Fitting a nanobody to a RelE family toxin

A protein surface that mixes oily side chains with charges of both signs sets a binder two tasks: covering the hydrophobic parts, and leaving the charged groups access to water or a polar partner. The site here, formed by helices and a strand of a type II toxin-antitoxin RelE family toxin from Sphingobacteriaceae, is such a surface. All structures and outcomes below come from computation, with no affinity measured.

The target sequence is: MNFEIEISEAFRKAAKSLAKKHPSFKKDLTEFLEILAEKPTSGTPLGGGLYKVRMSISSKGKGKSGGARVIICVIFKHGKILLADIYDKSDFDTVDEKRIIKNLRSEGFDI

The starting nanobody is: DVQLVESGGGLVQPGGSLRLSCAASESIEGINFLAWYRQGPGEQRELVAVIILGIFIYYADSVKGRFTISRDNAKNMVYLLMSNLRPEDTAVYYCNRDKSSPWGQGTQVTVSS

This is the structural model for those sequences.
């Protein structure tokens, strides 16, 4: 099954910020996206069609708390993976699913 | 489906240059993962260069500083400019989106003295 990668503006802005902070971010995101295209539902379900997926940030050199979380929505009937949000795990421990869905709707996504 | 057709390969001497082209059958403007891959004899297909999210470019360490990926949305083209070519760059080169699209036939690049 061929999955197209689609992104929200919230994701784009967050990704730019992380790329400034973490020298390895572009490499790590590239590797993450290659894996995601092959196995789009490997994350933890959050409800509302959202999944939380782990992504390494290699340059952090961290143990248990390293990496980022990527929030995705898989749209099987259209063969798309929507990247909804990304954040450094060390900055946030919980996910506000309701806020993410509200933002996606405000950007015009039909979810 | 977007079809991607590679061209521009050939035989070159070490230190030479080539520009590979990838023609898309439809608009590439909204595609968030556009990449060149290569596969050498008896080797696995490997990423060479990628444009992701329309804003980031990443190169494999083996080609960084020598290869340049670019795209022209108006012409629906992706390019790979290769310079200072080495024998280890010998491979079939493929362009693809997300690895989820069918692979084309590729274009052969041979670097030999």
């Amino acid at each position: 099954m061929n999955f197209e990668i689609e992104i929200s503006e919230a994701f784009r802005k967050a990704a730019k910020s992380l790329a400034k902070k973490h020298p390895s971010f572009k490499k790590d995101l590239t590797e993450f996206l290659e894996i995601l295209a092959e196995k789009p539902t490997s994350g933890t379900p959050l409800g509302g069609g959202l999944y939380k997926v782990r992504m390494s940030i290699s340059s952090k050199g961290k143990g248990k708390s390293g990496g980022a979380r990527v929030i995705i929505c898989v749209i099987f009937k259209h063969g798309k993976i929507l990247l909804a949000d990304i954040y450094d795990k060390s900055d946030f421990d919980t996910v506000d699913e309701k806020r993410i869905i509200k933002n996606l709707r405000s950007e015009g996504f039909d979810i | 489906d977007v079809q991607l057709v590679e061209s521009g390969g050939g035989l070159v001497q070490p230190g030479g240059s080539l520009r590979l082209s990838c023609a898309a059958s439809e608009s590439i403007e909204g595609i968030n993962f556009l990449a060149w891959y290569r596969q050498g004899p008896g080797e696995q297909r490997e990423l060479v260069a990628v444009i992701i999210l329309g804003i980031f470019i990443y190169y494999a360490d083996s080609v960084k500083g020598r290869f340049t990926i670019s795209r022209d949305n108006a012409k629906n083209m992706v390019y790979l400019l290769m310079s200072n070519l080495r024998p280890e760059d010998t491979a079939v080169y493929y362009c693809n989106r997300d690895k989820s699209s069918p692979w084309g036939q590729g274009t052969q690049v041979t670097v030999s003295s």

Residues are numbered sequentially along each chain, without an antibody numbering scheme. The nanobody's CDR1 and CDR3 loops reach the target's strand around E4 and I5, while CDR2 lies across helical residues including F11, K26, L29 and T30. Each round mutates the parent sequence, meaning the best nanobody so far.

What happens with Y58F and S100G together? The result is a large predicted loss. In the parent, Y58 in CDR2 rests against the target's K27 and T30, and S100 in CDR3 makes a backbone hydrogen bond to the target's N2. Both mutations remove a hydroxyl, but the variant has no reliable pose, and their effects cannot be separated.

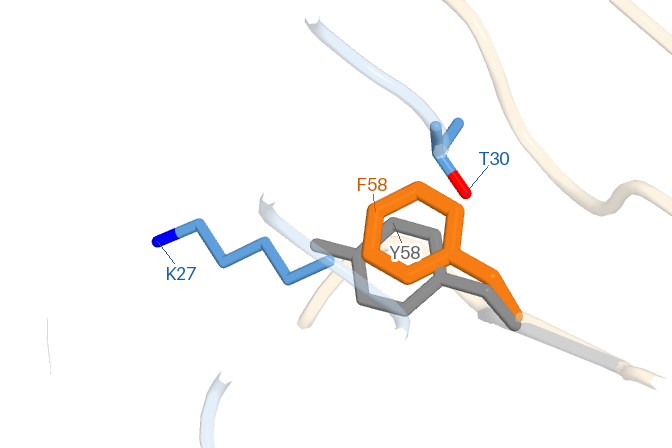
Y58F, overlaid on the parent's pose near K27 and T30, with the old side chain gray, the new one orange and target residues blue. In every panel, a dashed line is a polar contact in that particular model; some don't hold up in repeat predictions, and the text doesn't count them.

How does D98T fare in CDR3? Predicted affinity is higher, and this becomes the parent. Aspartate touches the target's I5, whereas threonine meets its A37. The binder's Y37 adds contact with target E34, though its K99 loses a salt bridge to target E38. Shedding a negative charge plausibly suits this acidic region.

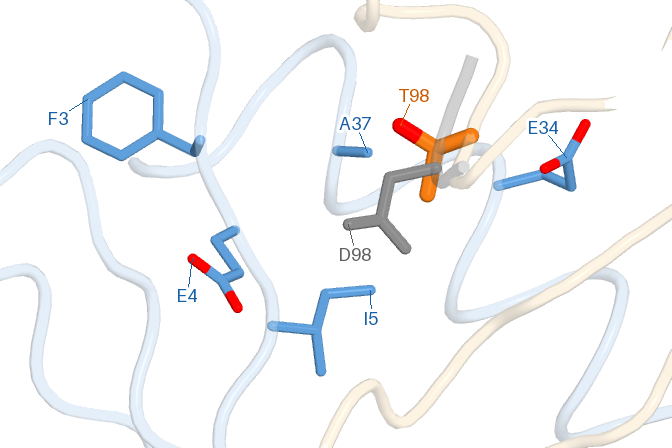
D98T with target residues F3, E4, I5, E34 and A37.

What does I57T do in CDR2? Predicted affinity is essentially unchanged, so the parent stays. Both side chains only graze the target's K26, suggesting that polarity matters little here.

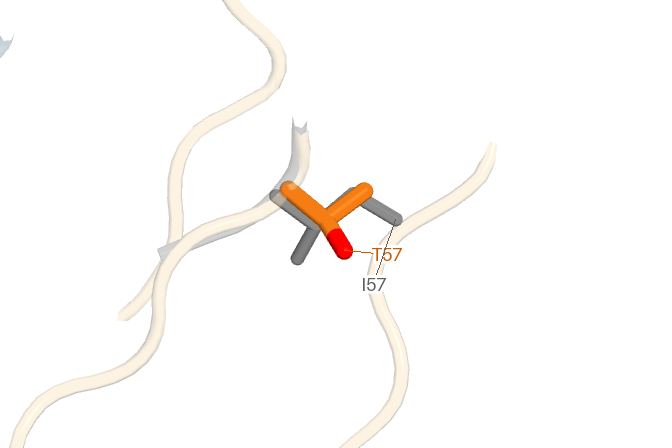
I57T, with no target residue near enough to draw.

What about F56R with S100D? Predicted affinity falls sharply. The parent's F56 nestles among the target's A15, A19, F25, K26 and L29, and S100 now touches its A37. The variant cannot be placed with confidence. Arginine in a largely hydrophobic spot and aspartate near an acidic helix could each be responsible.

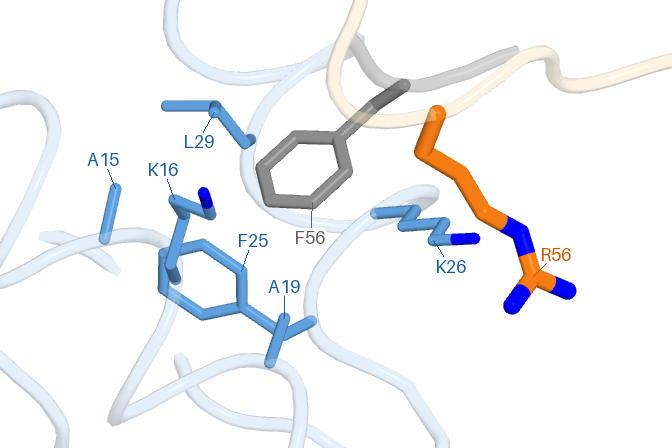
F56R, overlaid on the parent's pose among A15, K16, A19, F25, K26 and L29.

How does the larger ring of Y58W behave? It brings a large predicted loss. Tryptophan keeps the target's K27 but trades T30 for K26. The binder's L53 also loses its backbone hydrogen bond to target R12 and its contact with L29, so the extra bulk may unsettle the whole loop.

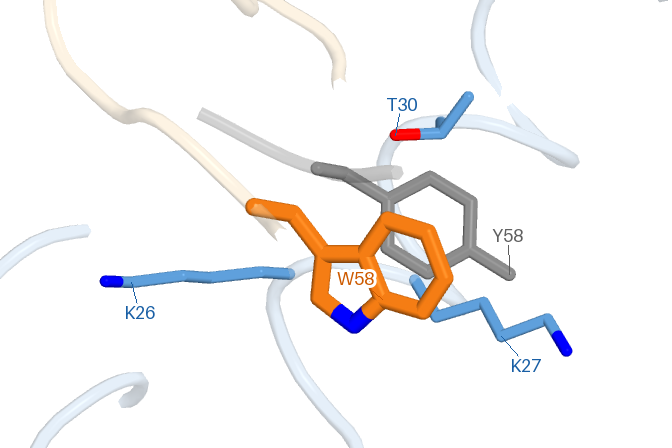
Y58W beside the target's K26, K27 and T30.

And Y58K? Predicted affinity is far lower, and no dependable pose emerges. A flexible, positive chain replaces the ring lying against the target's K27 and T30, and repulsion from nearby lysines is one possible explanation.

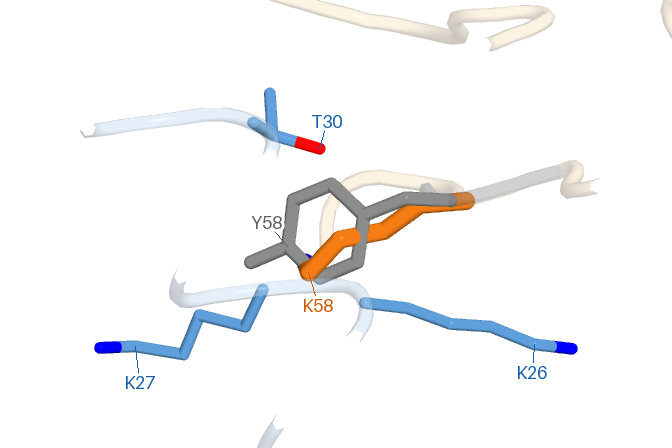
Y58K with the target's K26, K27 and T30.

What comes of pairing Y58H with K99R? There is a predicted gain, and both mutations are carried forward. Histidine preserves tyrosine's contacts with the target's K27 and T30 using a smaller polar ring. Arginine still lies against the target's E34 and adds a salt bridge and a backbone hydrogen bond to it. That pairing makes chemical sense, but neither mutation is tested alone.

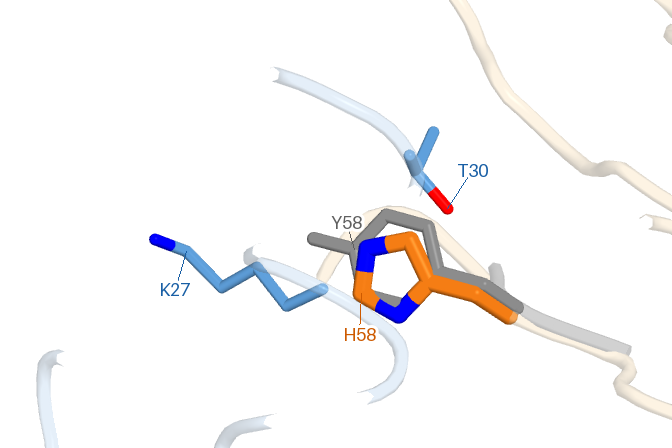
Y58H next to the target's K27 and T30.

Where do L53F and I57V lead? Predicted affinity holds about level, and neither is kept. Phenylalanine retains leucine's contacts with the target's I7, F11 and L29 and the backbone bond to R12, while also reaching L33 and L83. Valine, like isoleucine, only brushes target K26. The broader hydrophobic contact yields no net predicted benefit in this pair.

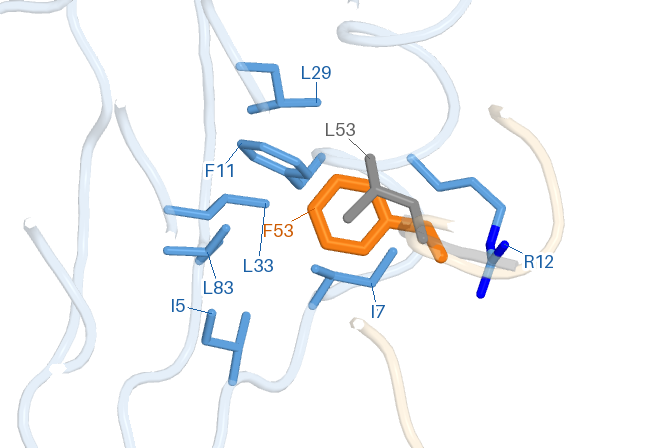
L53F among the target's I5, I7, F11, R12, L29, L33 and L83.

What if the same position takes a charge, with L53E? Predicted affinity rises, giving a new parent. Glutamate gives up leucine's hydrophobic contacts but keeps the backbone bond to target R12. The binder's I55 takes over the target's I7 and F11, and its N32 gains a hydrogen bond to R12, while F56 leaves target A15 and A19 and H58 leaves T30. With no salt bridge evident for E53, the benefit may come from this rearrangement.

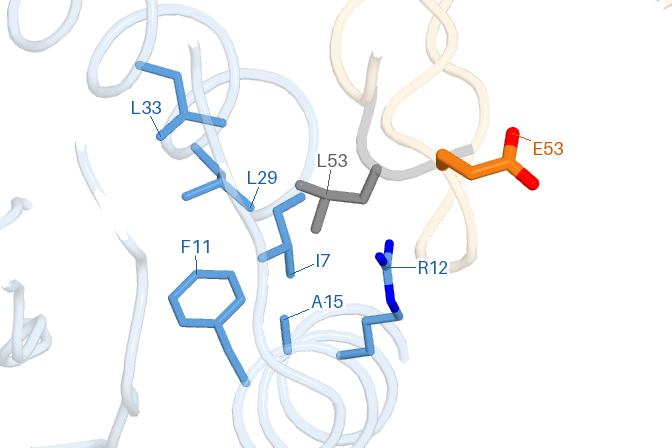
L53E with the target's I7, F11, R12, A15, L29 and L33.

How do G54E and R97K perform together? They produce a predicted loss. Glycine in CDR2 sits at the fringe of the target's R12 and K16, but glutamate ends up near the like-charged target E9. In CDR3, lysine fails to keep arginine's salt bridge to target E4. Either change could be costly.

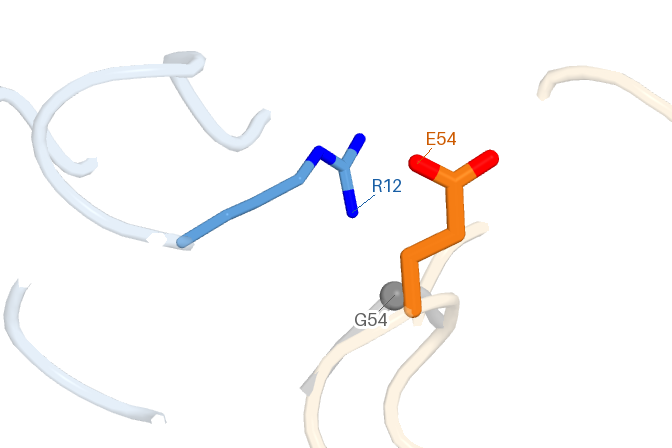
G54E near the target's R12.

What about G54S on its own? Predicted affinity is lower, even though serine makes fuller contact with target R12 than glycine does. The contacts do not explain this, but the loop may rely on backbone shapes that glycine adopts most easily.

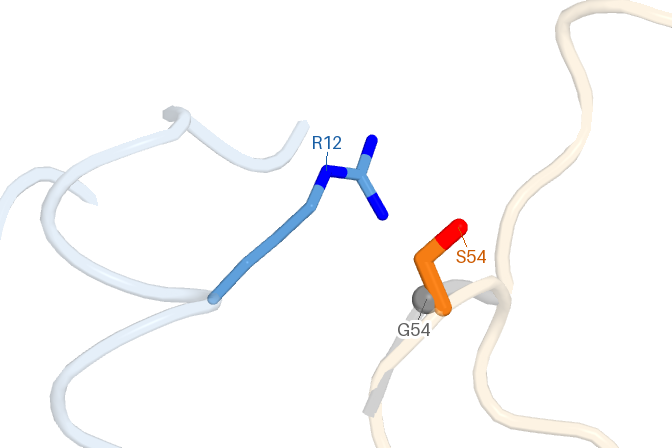
G54S beside the target's R12.

What follows from G54A with I55Y? A large predicted loss follows. Alanine finds no lasting contact. Isoleucine spans the target's I7, F11, R12, A15 and K16, of which tyrosine keeps only K16, and the binder's N32 and E53 lose their hydrogen bonds to R12. The loop appears to seat less well, through either mutation or both.

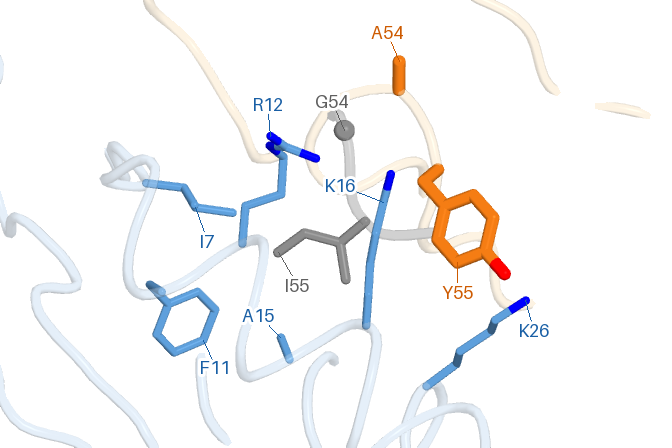
I55Y and G54A with the target's I7, F11, R12, A15, K16 and K26.

How does F56W fit? Predicted affinity drops steeply. Tryptophan retains phenylalanine's contacts with the target's F25, K26 and L29 and extends to A15 and A19. However, the binder's F33 loses target T30, I55 loses K16 and H58 shifts from K26 to T30, suggesting that the bigger ring displaces its neighbors.

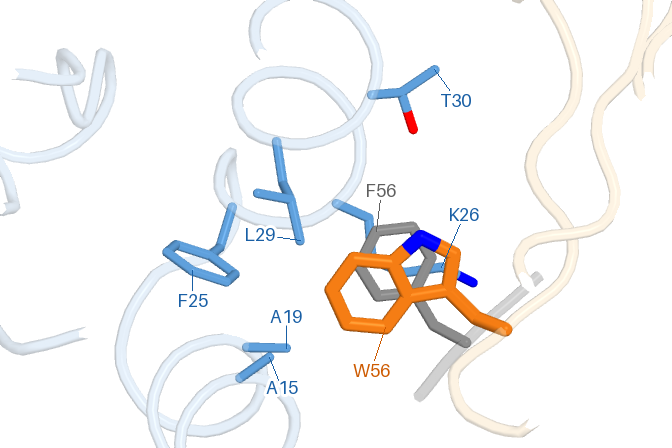
F56W among the target's A15, A19, F25, K26, L29 and T30.

What is the effect of V50T, at the base of CDR2? The predicted loss is large. Both residues touch the target's T30, although the binder's R99 loses its backbone bond to target E34. The contacts say little about so big a drop, which might reflect the cost of burying a hydroxyl in place of a methyl.

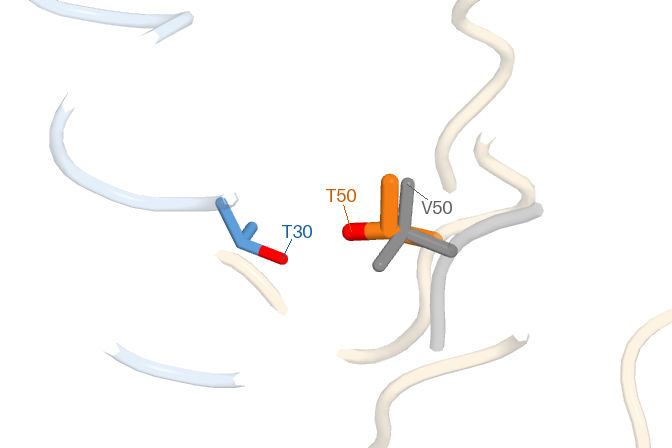
V50T against the target's T30.

What do N32S and R99H do as a pair? Predicted affinity declines. In CDR1, serine still touches target I7 but lacks asparagine's hydrogen bonds to R12 and the I5 backbone, perhaps being too short. Histidine stays against target E34 without arginine's backbone bond. The cost cannot be divided between them.

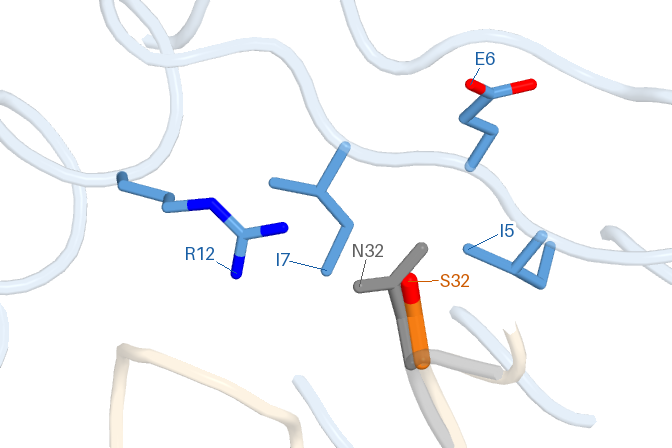
N32S with the target's I5, E6, I7 and R12.

How does F56N turn out? It gives a large predicted loss. Asparagine keeps the target's K26 but lets go of F25 and L29. Alongside the arginine and tryptophan variants, this suggests that the spot needs both the hydrophobicity and the size of phenylalanine.

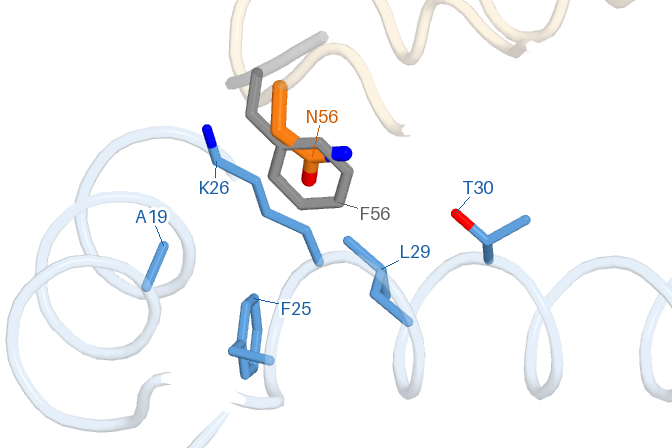
F56N with the target's A19, F25, K26, L29 and T30.

The best design carries L53E, Y58H, D98T and K99R. Its interface is modelled with confidence, and its predicted affinity is far above the starting nanobody's.

Its sequence is: DVQLVESGGGLVQPGGSLRLSCAASESIEGINFLAWYRQGPGEQRELVAVIIEGIFIHYADSVKGRFTISRDNAKNMVYLLMSNLRPEDTAVYYCNRTRSSPWGQGTQVTVSS

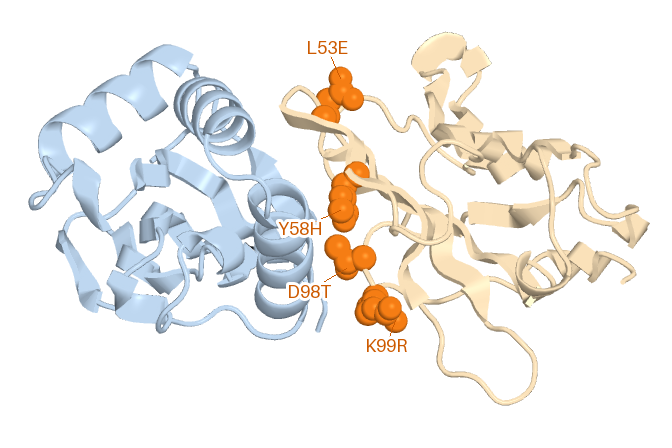
The final complex, with the target pale blue, the binder pale orange and the side chains changed from the start as orange spheres.

For this target, the predictions favor a closely fitted hydrophobic center. The binder's F56 covers the target's F25 and L29, I55 covers I7 and F11, and V50 meets T30, with the unvaried F33 and I52 against L33. Glycine is preferred at binder position 54 and glutamate at 53, while 57 tolerates modest changes. At 58, histidine or tyrosine fits beside target K27.

Around that center, the predictions favor polar partners: the binder's N32 for the target's I5 backbone and R12, R97 for E4, and Y37 and R99 for E34, with neutral threonine at 98. They argue against tryptophan at 56 or 58, lysine at 58, polar replacements at 50 or 56, and any of the tested side chains at 54. Extra contact alone is no guarantee of higher predicted affinity here.